Engineer: The target is an SH3 domain-containing protein from Pseudonocardiaceae, possibly just one domain of it.

Target sequence: MESSRIFAALGTVAAVLTWVNPPVAVAEPAGKEVPAAAACRQHAHSAKDPFNNGYPSKGSVPVRSAGPYADCRIDGYIDDSTRLHYHCYTTNDHGNTWTWVRVVGENIAGWVWDNNLKGNGSAVRC

Starting design, a 78-residue minibinder: NLSIAEQVEMLEEYIRAAEEKLRRSKALRRRNVAARKAGIQPEGNSNESMLKAIRSREAELAENRRRLRRLRRELRAQ

Co-folded model of the target and the binder:
């Protein structure tokens, strides 16, 4: 099922010479009219998805344990070779869907924006 | 350790969940298109990002529907 996922290495990008749009497209930010400060907060999650095998869809994907928002701190990066268990998805206040994932074999878990996940994340709502 | 009948039921439920997620995505995209026509910048994903998500979810749903057909044939053969 998940065989179409592709490996890629973690990367770090510094963007010193531009007006500060982060160079990483790791999460789709909120629309122009949404206050950034209202965003990061935790959502409930649990291991609900019975077809849970997955992978990131890009070579550098942030994982955020504090909440399903681009404003939440990044706990680390994973790549398209990192095998995941998808738990469930939630919709944040901006209408974006995010999936709680656990890295298989590691003590790393958190929210990932669905557009950065193969299959566009979990189908099972938290 | 799941019977074929149990696997069918589980996949049927999963497909319903996937259909619901897809329906919500399409409804949101339609609302956002209407808002832009009215001169309002909608919150959330760009139209391009939403179309990509919708296409990806449609592909996964089609694959799971094929799996369900195979499982149902297997169940009938028991």
């Amino acid at each position: 099922m998940e065989s179409s996922r592709i490996f890629a290495a973690l990367g770090t990008v510094a963007a010193v010479l531009t007006w500060v749009n982060p160079p990483v497209a790791v999460a789709e930010p909120a629309g122009k009219e949404v206050p950034a400060a209202a965003a990061c907060r935790q959502h409930a999650h649990s291991a609900k998805d019975p077809f849970n095998n997955g992978y990131p869809s890009k070579g550098s994907v942030p994982v955020r344990s504090a909440g399903p928002y681009a404003d939440c701190r990044i706990d680390g990066y994973i790549d398209d070779s990192t095998r995941l268990h998808y738990h469930c998805y939630t919709t944040n206040d901006h209408g974006n869907t995010w999936t709680w994932v656990r890295v298989v074999g590691e003590n790393i878990a958190g929210w990932v924006w669905d557009n950065n996940l193969k299959g566009n994340g979990s189908a099972v709502r938290c | 350790n799941l019977s074929i009948a149990e696997q069918v039921e589980m996949l049927e439920e999963y497909i319903r969940a996937a259909e619901e997620k897809l329906r919500r995505s399409k409804a949101l995209r339609r609302r956002n298109v209407a808002a832009r026509k009215a001169g309002i910048q909608p919150e959330g994903n760009s139209n391009e990002s939403m179309l990509k998500a919708i296409r990806s979810r449609e592909a996964e749903l089609a694959e799971n529907r094929r799996r369900l057909r195979r499982l149902r044939r297997e169940l009938r053969a028991q």

How does it sit?

Analyst: Every structure and outcome here is computed, and none is measured. On the binder's first helix, M10, L11 and Y14 gather around target F51, while K21 forms a salt bridge with target D114. A loop reaches target N96, and the second helix runs past target N115, G119 and N120.

Engineer: The first trial is R24D. Binder R24, in the first helix, lies against target R125, positive beside positive. Is binding impaired?

Analyst: Not at all; it's predicted to be enhanced. D24 forms a salt bridge with R125, so repulsion has likely become attraction. The R24D variant becomes the working design.

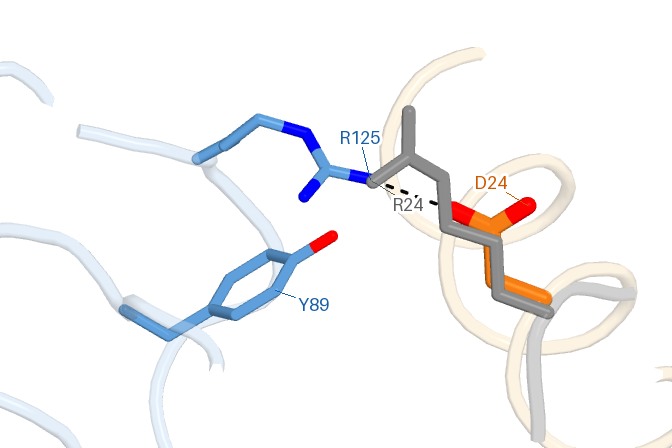
R24D beside target Y89 and R125, with the old side chain gray, the new one orange and target residues blue. Only one of the repeated predictions is pictured each time, with dashes for its possible hydrogen bonds; some don't hold up in repeat predictions, and the text doesn't count them.

Engineer: D24P replaces that aspartate, the partner of target R125. Tag the variant: better, worse or tie.

Analyst: Worse, by prediction. Proline makes no lasting contact, and although binder S49 gains a hydrogen bond to target N115, binder L28 and the N45 backbone lose contacts. Proline removes the charge and probably strains the helix. D24 stays.

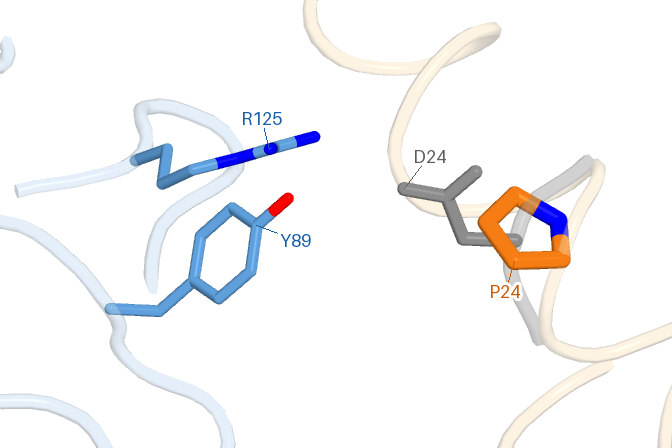
D24P with target Y89 and R125.

Engineer: Binder A17, in the first helix, only grazes target A123. Predict the consequence of A17I for target engagement.

Analyst: Probably much weaker engagement. No reliable bound arrangement emerges, which suggests too little room for a branched side chain. A17 stays.

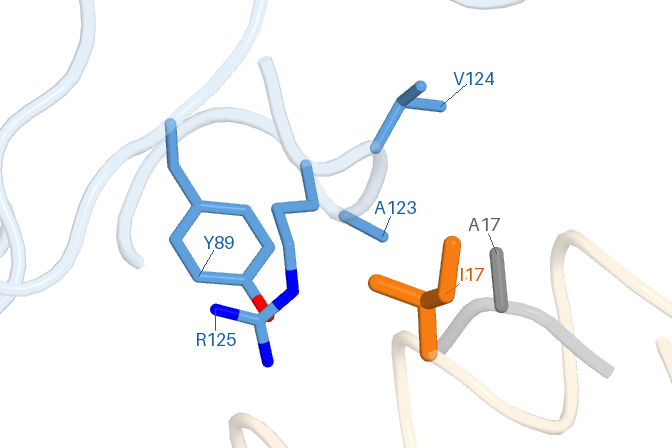
A17I with target Y89, A123, V124 and R125.

Engineer: Binder Y14, on the same helix, nestles against target D49, P50, F51, A123 and V124. Categorise Y14A: affinity-enhancing, affinity-reducing or affinity-neutral.

Analyst: Strongly affinity-reducing in the prediction, with the binder's placement left uncertain. A methyl group presumably cannot cover the largely nonpolar patch that the ring spans. Y14 is kept.

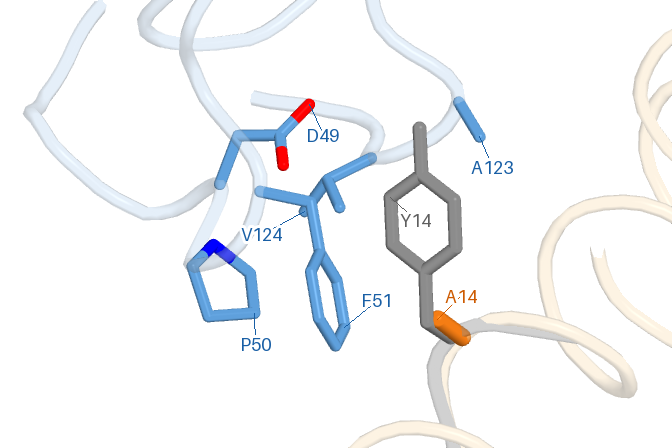
Y14A laid onto the earlier pose, with target D49, P50, F51, A123 and V124.

Engineer: In the binder's loop, E43 touches target K32 and hydrogen-bonds to target H94. Judge the E43Q variant: does binding drop?

Analyst: No, predicted binding holds about steady. Glutamine keeps the H94 contacts, though the K32 contact goes, as does binder Y14's with target P50. The charge seems dispensable, but the substitution isn't carried forward.

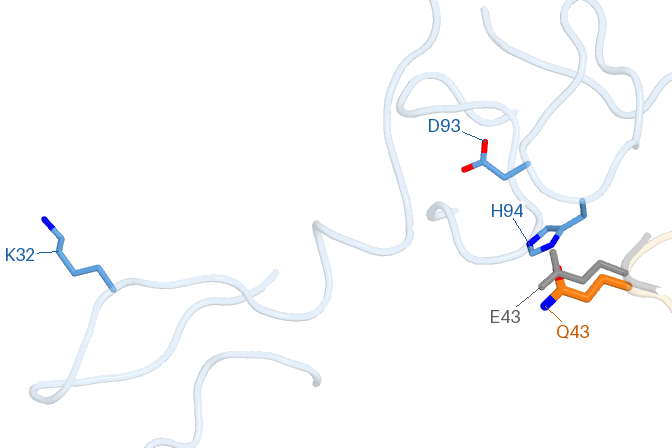
E43Q with target K32, D93 and H94.

Engineer: Y14T puts threonine where the binder's ring meets the patch around target P50 and F51. Is binding impaired?

Analyst: Yes, severely, according to the prediction, and there is no dependable pose. Threonine has a hydroxyl too, but likely lacks the reach and broad face of tyrosine, which stays.

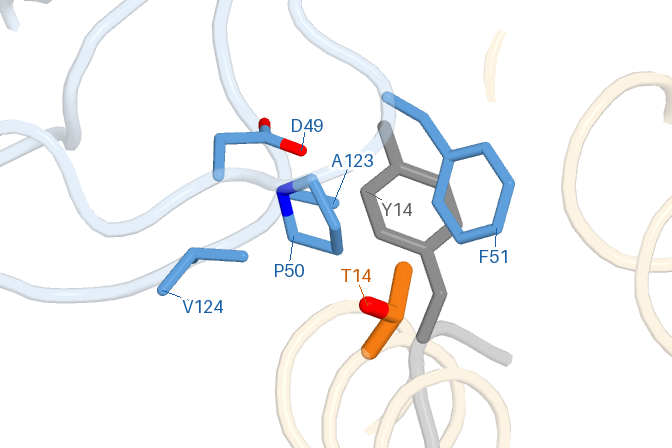
Y14T with target D49, P50, F51, A123 and V124.

Engineer: Binder G44, in the loop, makes a backbone-to-backbone hydrogen bond with target H94. Is G44D better, worse or a tie?

Analyst: A predicted tie. That bond disappears, as does binder N45's backbone bond to target N96, and D44 merely brushes target A30. The contacts don't explain why these losses cost so little. The working design keeps G44.

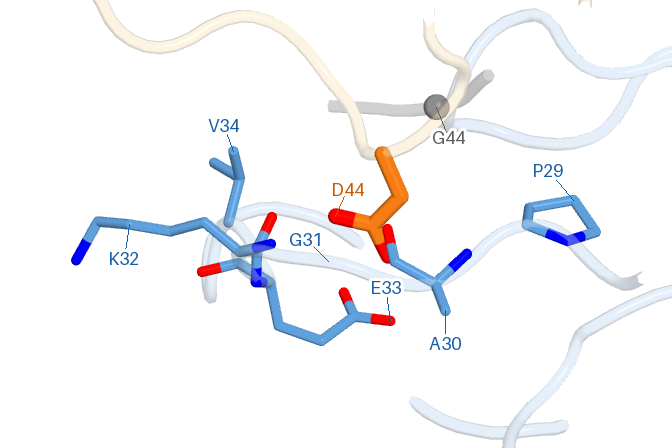
G44D with the old binder laid onto the new pose, near target P29, A30 and K32.

Engineer: Binder L28, in the first helix, rests against target G95. What does L28G do to engagement?

Analyst: It probably weakens it greatly. G28 has no persistent contact with the target. Glycine also makes helices more flexible, which may matter more than the lost contact. The substitution is dropped.

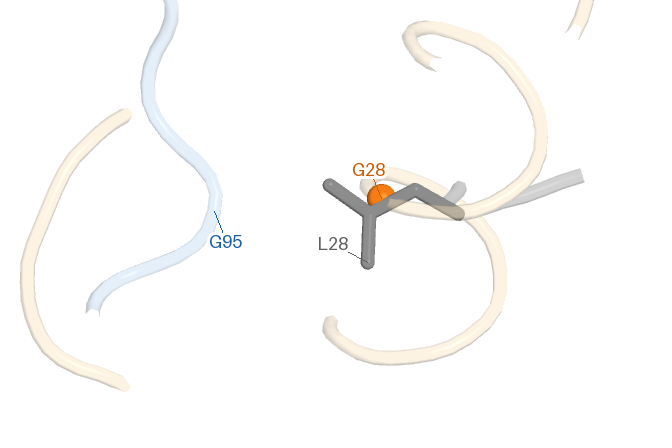
L28G with target G95.

Engineer: Binder A18, also in the first helix, just skims target A123. Does A18I enhance affinity, reduce it or leave it alone?

Analyst: It's computed to be about neutral. I18 still only skims A123. Elsewhere, binder A17 gains contact with target V124 and binder A53 with target N120, while some hydrogen bonds shift or vanish. There seems to be room here but little to grip, and A18 stays.

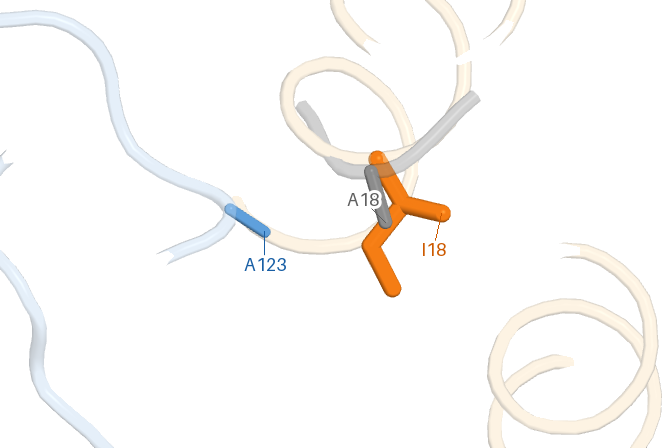
A18I with target A123.

Engineer: On the second helix, binder A53 lightly touches target N115 and N120. Judge A53L: does binding drop?

Analyst: Yes, predicted binding drops steeply, and the binder finds no convincing placement. Leucine may be too bulky to fit against these asparagines. It isn't adopted.

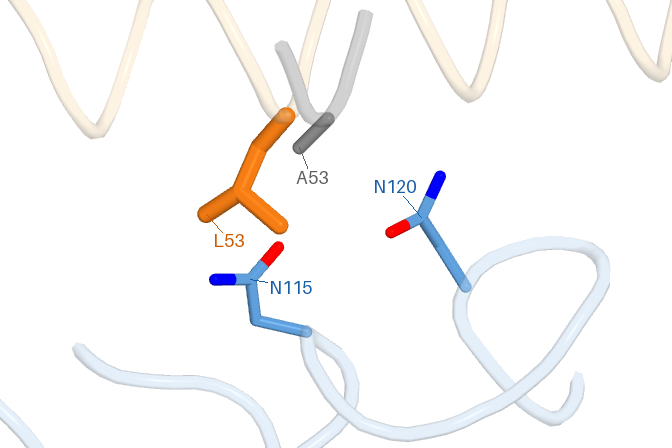
A53L with target N115 and N120.

Engineer: Binder N45, in the loop, hydrogen-bonds to target N96 through both backbone and side chain. Is binding impaired by N45D?

Analyst: Yes, it's modelled as impaired. D45 leaves N96, lying against target W113 and bonding to target N115 instead. Binder S49 and E60 gain contacts, but not enough to compensate. Aspartate lacks the amide's hydrogen-bond donor, which may be what suits N96. N45 remains.

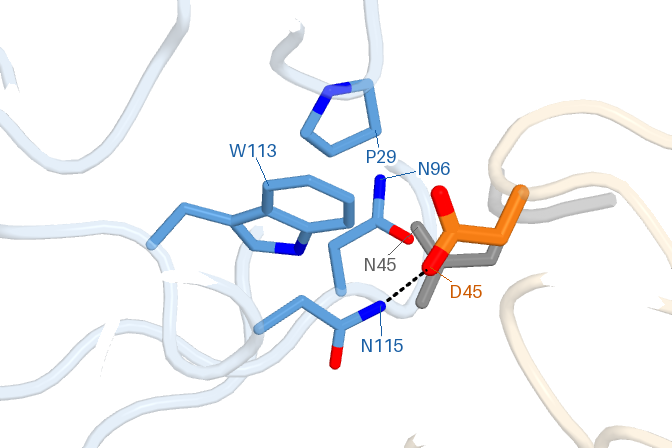
N45D with target P29, N96, W113 and N115.

Engineer: A53D changes the binder alanine that sits lightly against target N115 and N120. Better, worse or tie?

Analyst: Far worse, by prediction. D53 still hardly meets either residue, and the backbone bonds from binder N45 and S49 are lost. Since leucine also fares badly, the position probably needs something small. A53 stays.

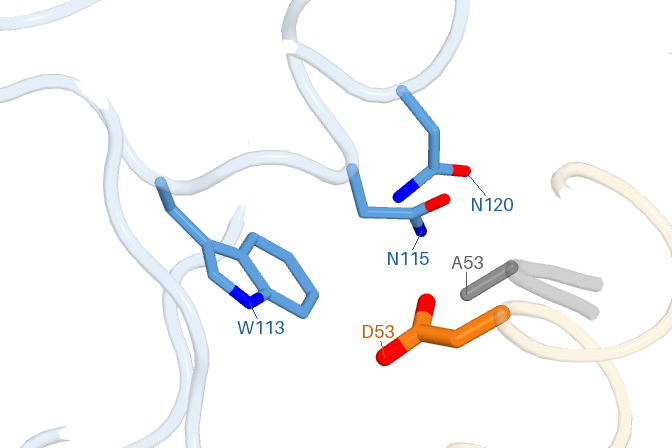
A53D with target W113, N115 and N120.

Engineer: Y14R replaces the binder ring that contacts target D49 and the nonpolar residues nearby. Predict the consequence for engagement.

Analyst: Probably far weaker engagement, with no trustworthy pose. Arginine could in principle pair with D49, but together with alanine and threonine, this suggests the patch favors an aromatic face over length or charge. Y14 is retained.

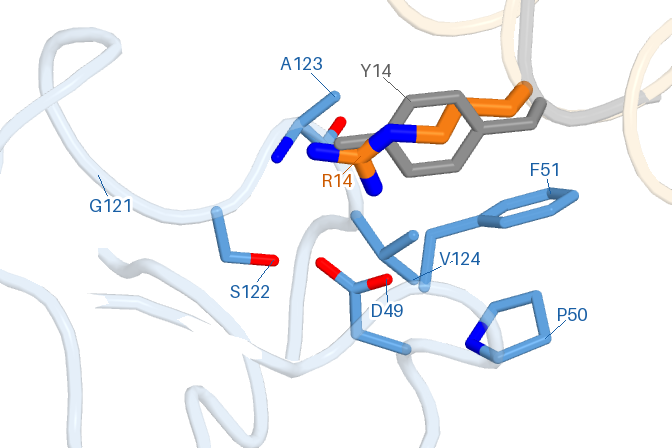
Y14R laid onto the earlier pose, with target D49, P50, F51, A123 and V124.

Engineer: Binder R57, on the second helix, forms a salt bridge with target D114 and hydrogen bonds with target T97 and N120. How would you categorise R57A?

Analyst: Roughly affinity-neutral in the prediction. A57 only brushes target G119 and N120. However, binder S49 bonds to target N115, binder S56 bonds to the G119 backbone, and binder E60 settles against G119. These gains may offset the loss. The working design keeps R57.

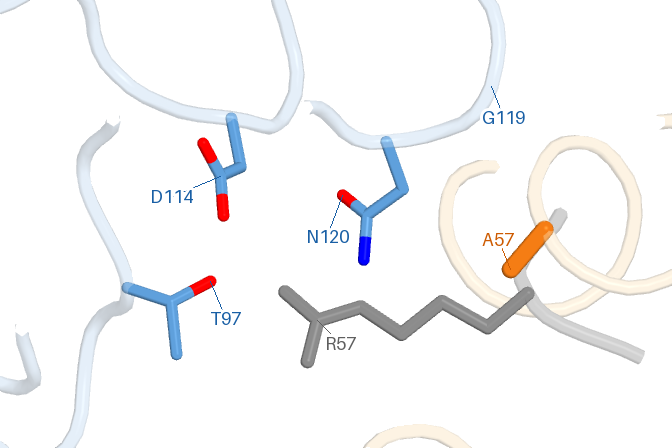
R57A with target T97, D114, G119 and N120.

Engineer: N45W puts tryptophan at the binder loop position that hydrogen-bonds to target N96. Does binding drop?

Analyst: Yes, it's expected to drop sharply, and the complex has no well-defined arrangement. The large ring probably crowds the loop and cannot reproduce the amide's bonding. N45 stays.

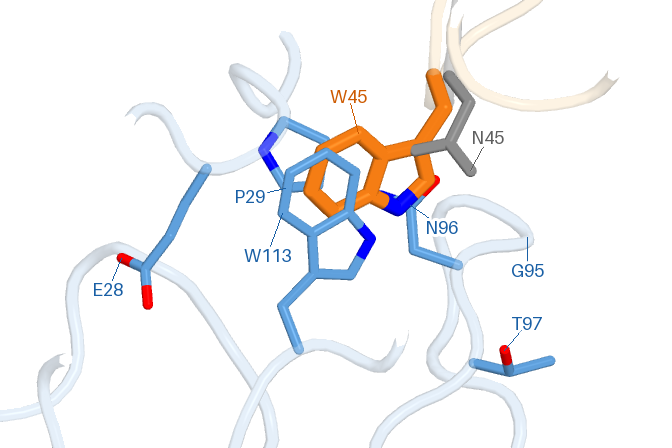
N45W laid onto the earlier pose, with target P29, G95, N96 and W113.

Engineer: L28K replaces the binder leucine resting on target G95. Is binding impaired?

Analyst: Not at all; predicted binding is enhanced. K28 only grazes target H94 and G95, so the contacts don't explain the gain. Unlike glycine, lysine favors a helix, and it may suit a partly exposed spot better than leucine. L28K joins the working design.

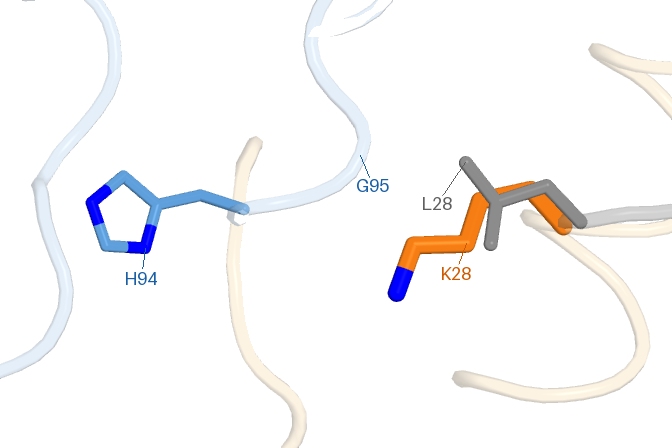
L28K with target H94 and G95.

Engineer: Which design is best overall?

Analyst: R24D/L28K, predicted to be far better than the start, with a confidently modelled interface.

Final sequence: NLSIAEQVEMLEEYIRAAEEKLRDSKAKRRRNVAARKAGIQPEGNSNESMLKAIRSREAELAENRRRLRRLRRELRAQ

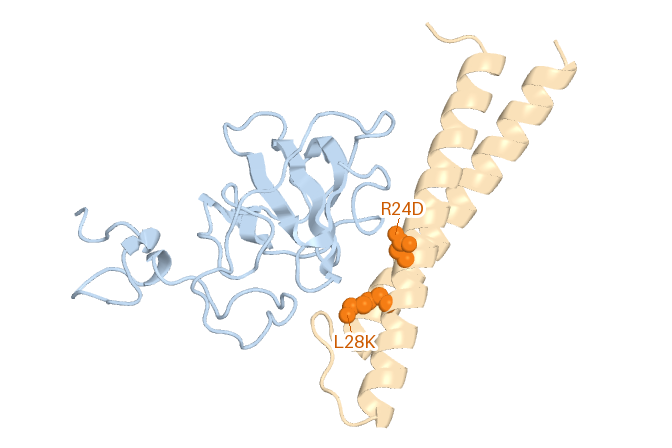
The final complex, with the target pale blue, the binder pale orange and the side chains changed from the start as orange spheres.

Engineer: What does this target want from a binder?

Analyst: The predictions favor a large aromatic side chain at binder position 14, spread over target P50, F51, A123 and V124. They also favor negative charge facing target R125, supplied by D24 and, in the final design, E20 as well. Binder M10 and L11 add nonpolar contact around F51, and binder K21 pairs with target D114, though no trial tests those residues.

Among the side chains tried, the predictions prefer alanine at binder positions 17 and 53, asparagine at 45 beside target N96, and lysine at 28. Binder positions 18, 43, 44 and 57 each tolerate the substitution tried, so even a well-connected residue like R57 can be dispensable.

They argue against removing the ring at 14, adding bulk at 17, 45 or 53, placing aspartate at 45 or 53, and putting proline at 24 or glycine at 28 in the first helix. Positive charge facing target R125 is also disfavored. A similar like-charge pairing, binder K52 near target K58, is present in the final design and remains untested.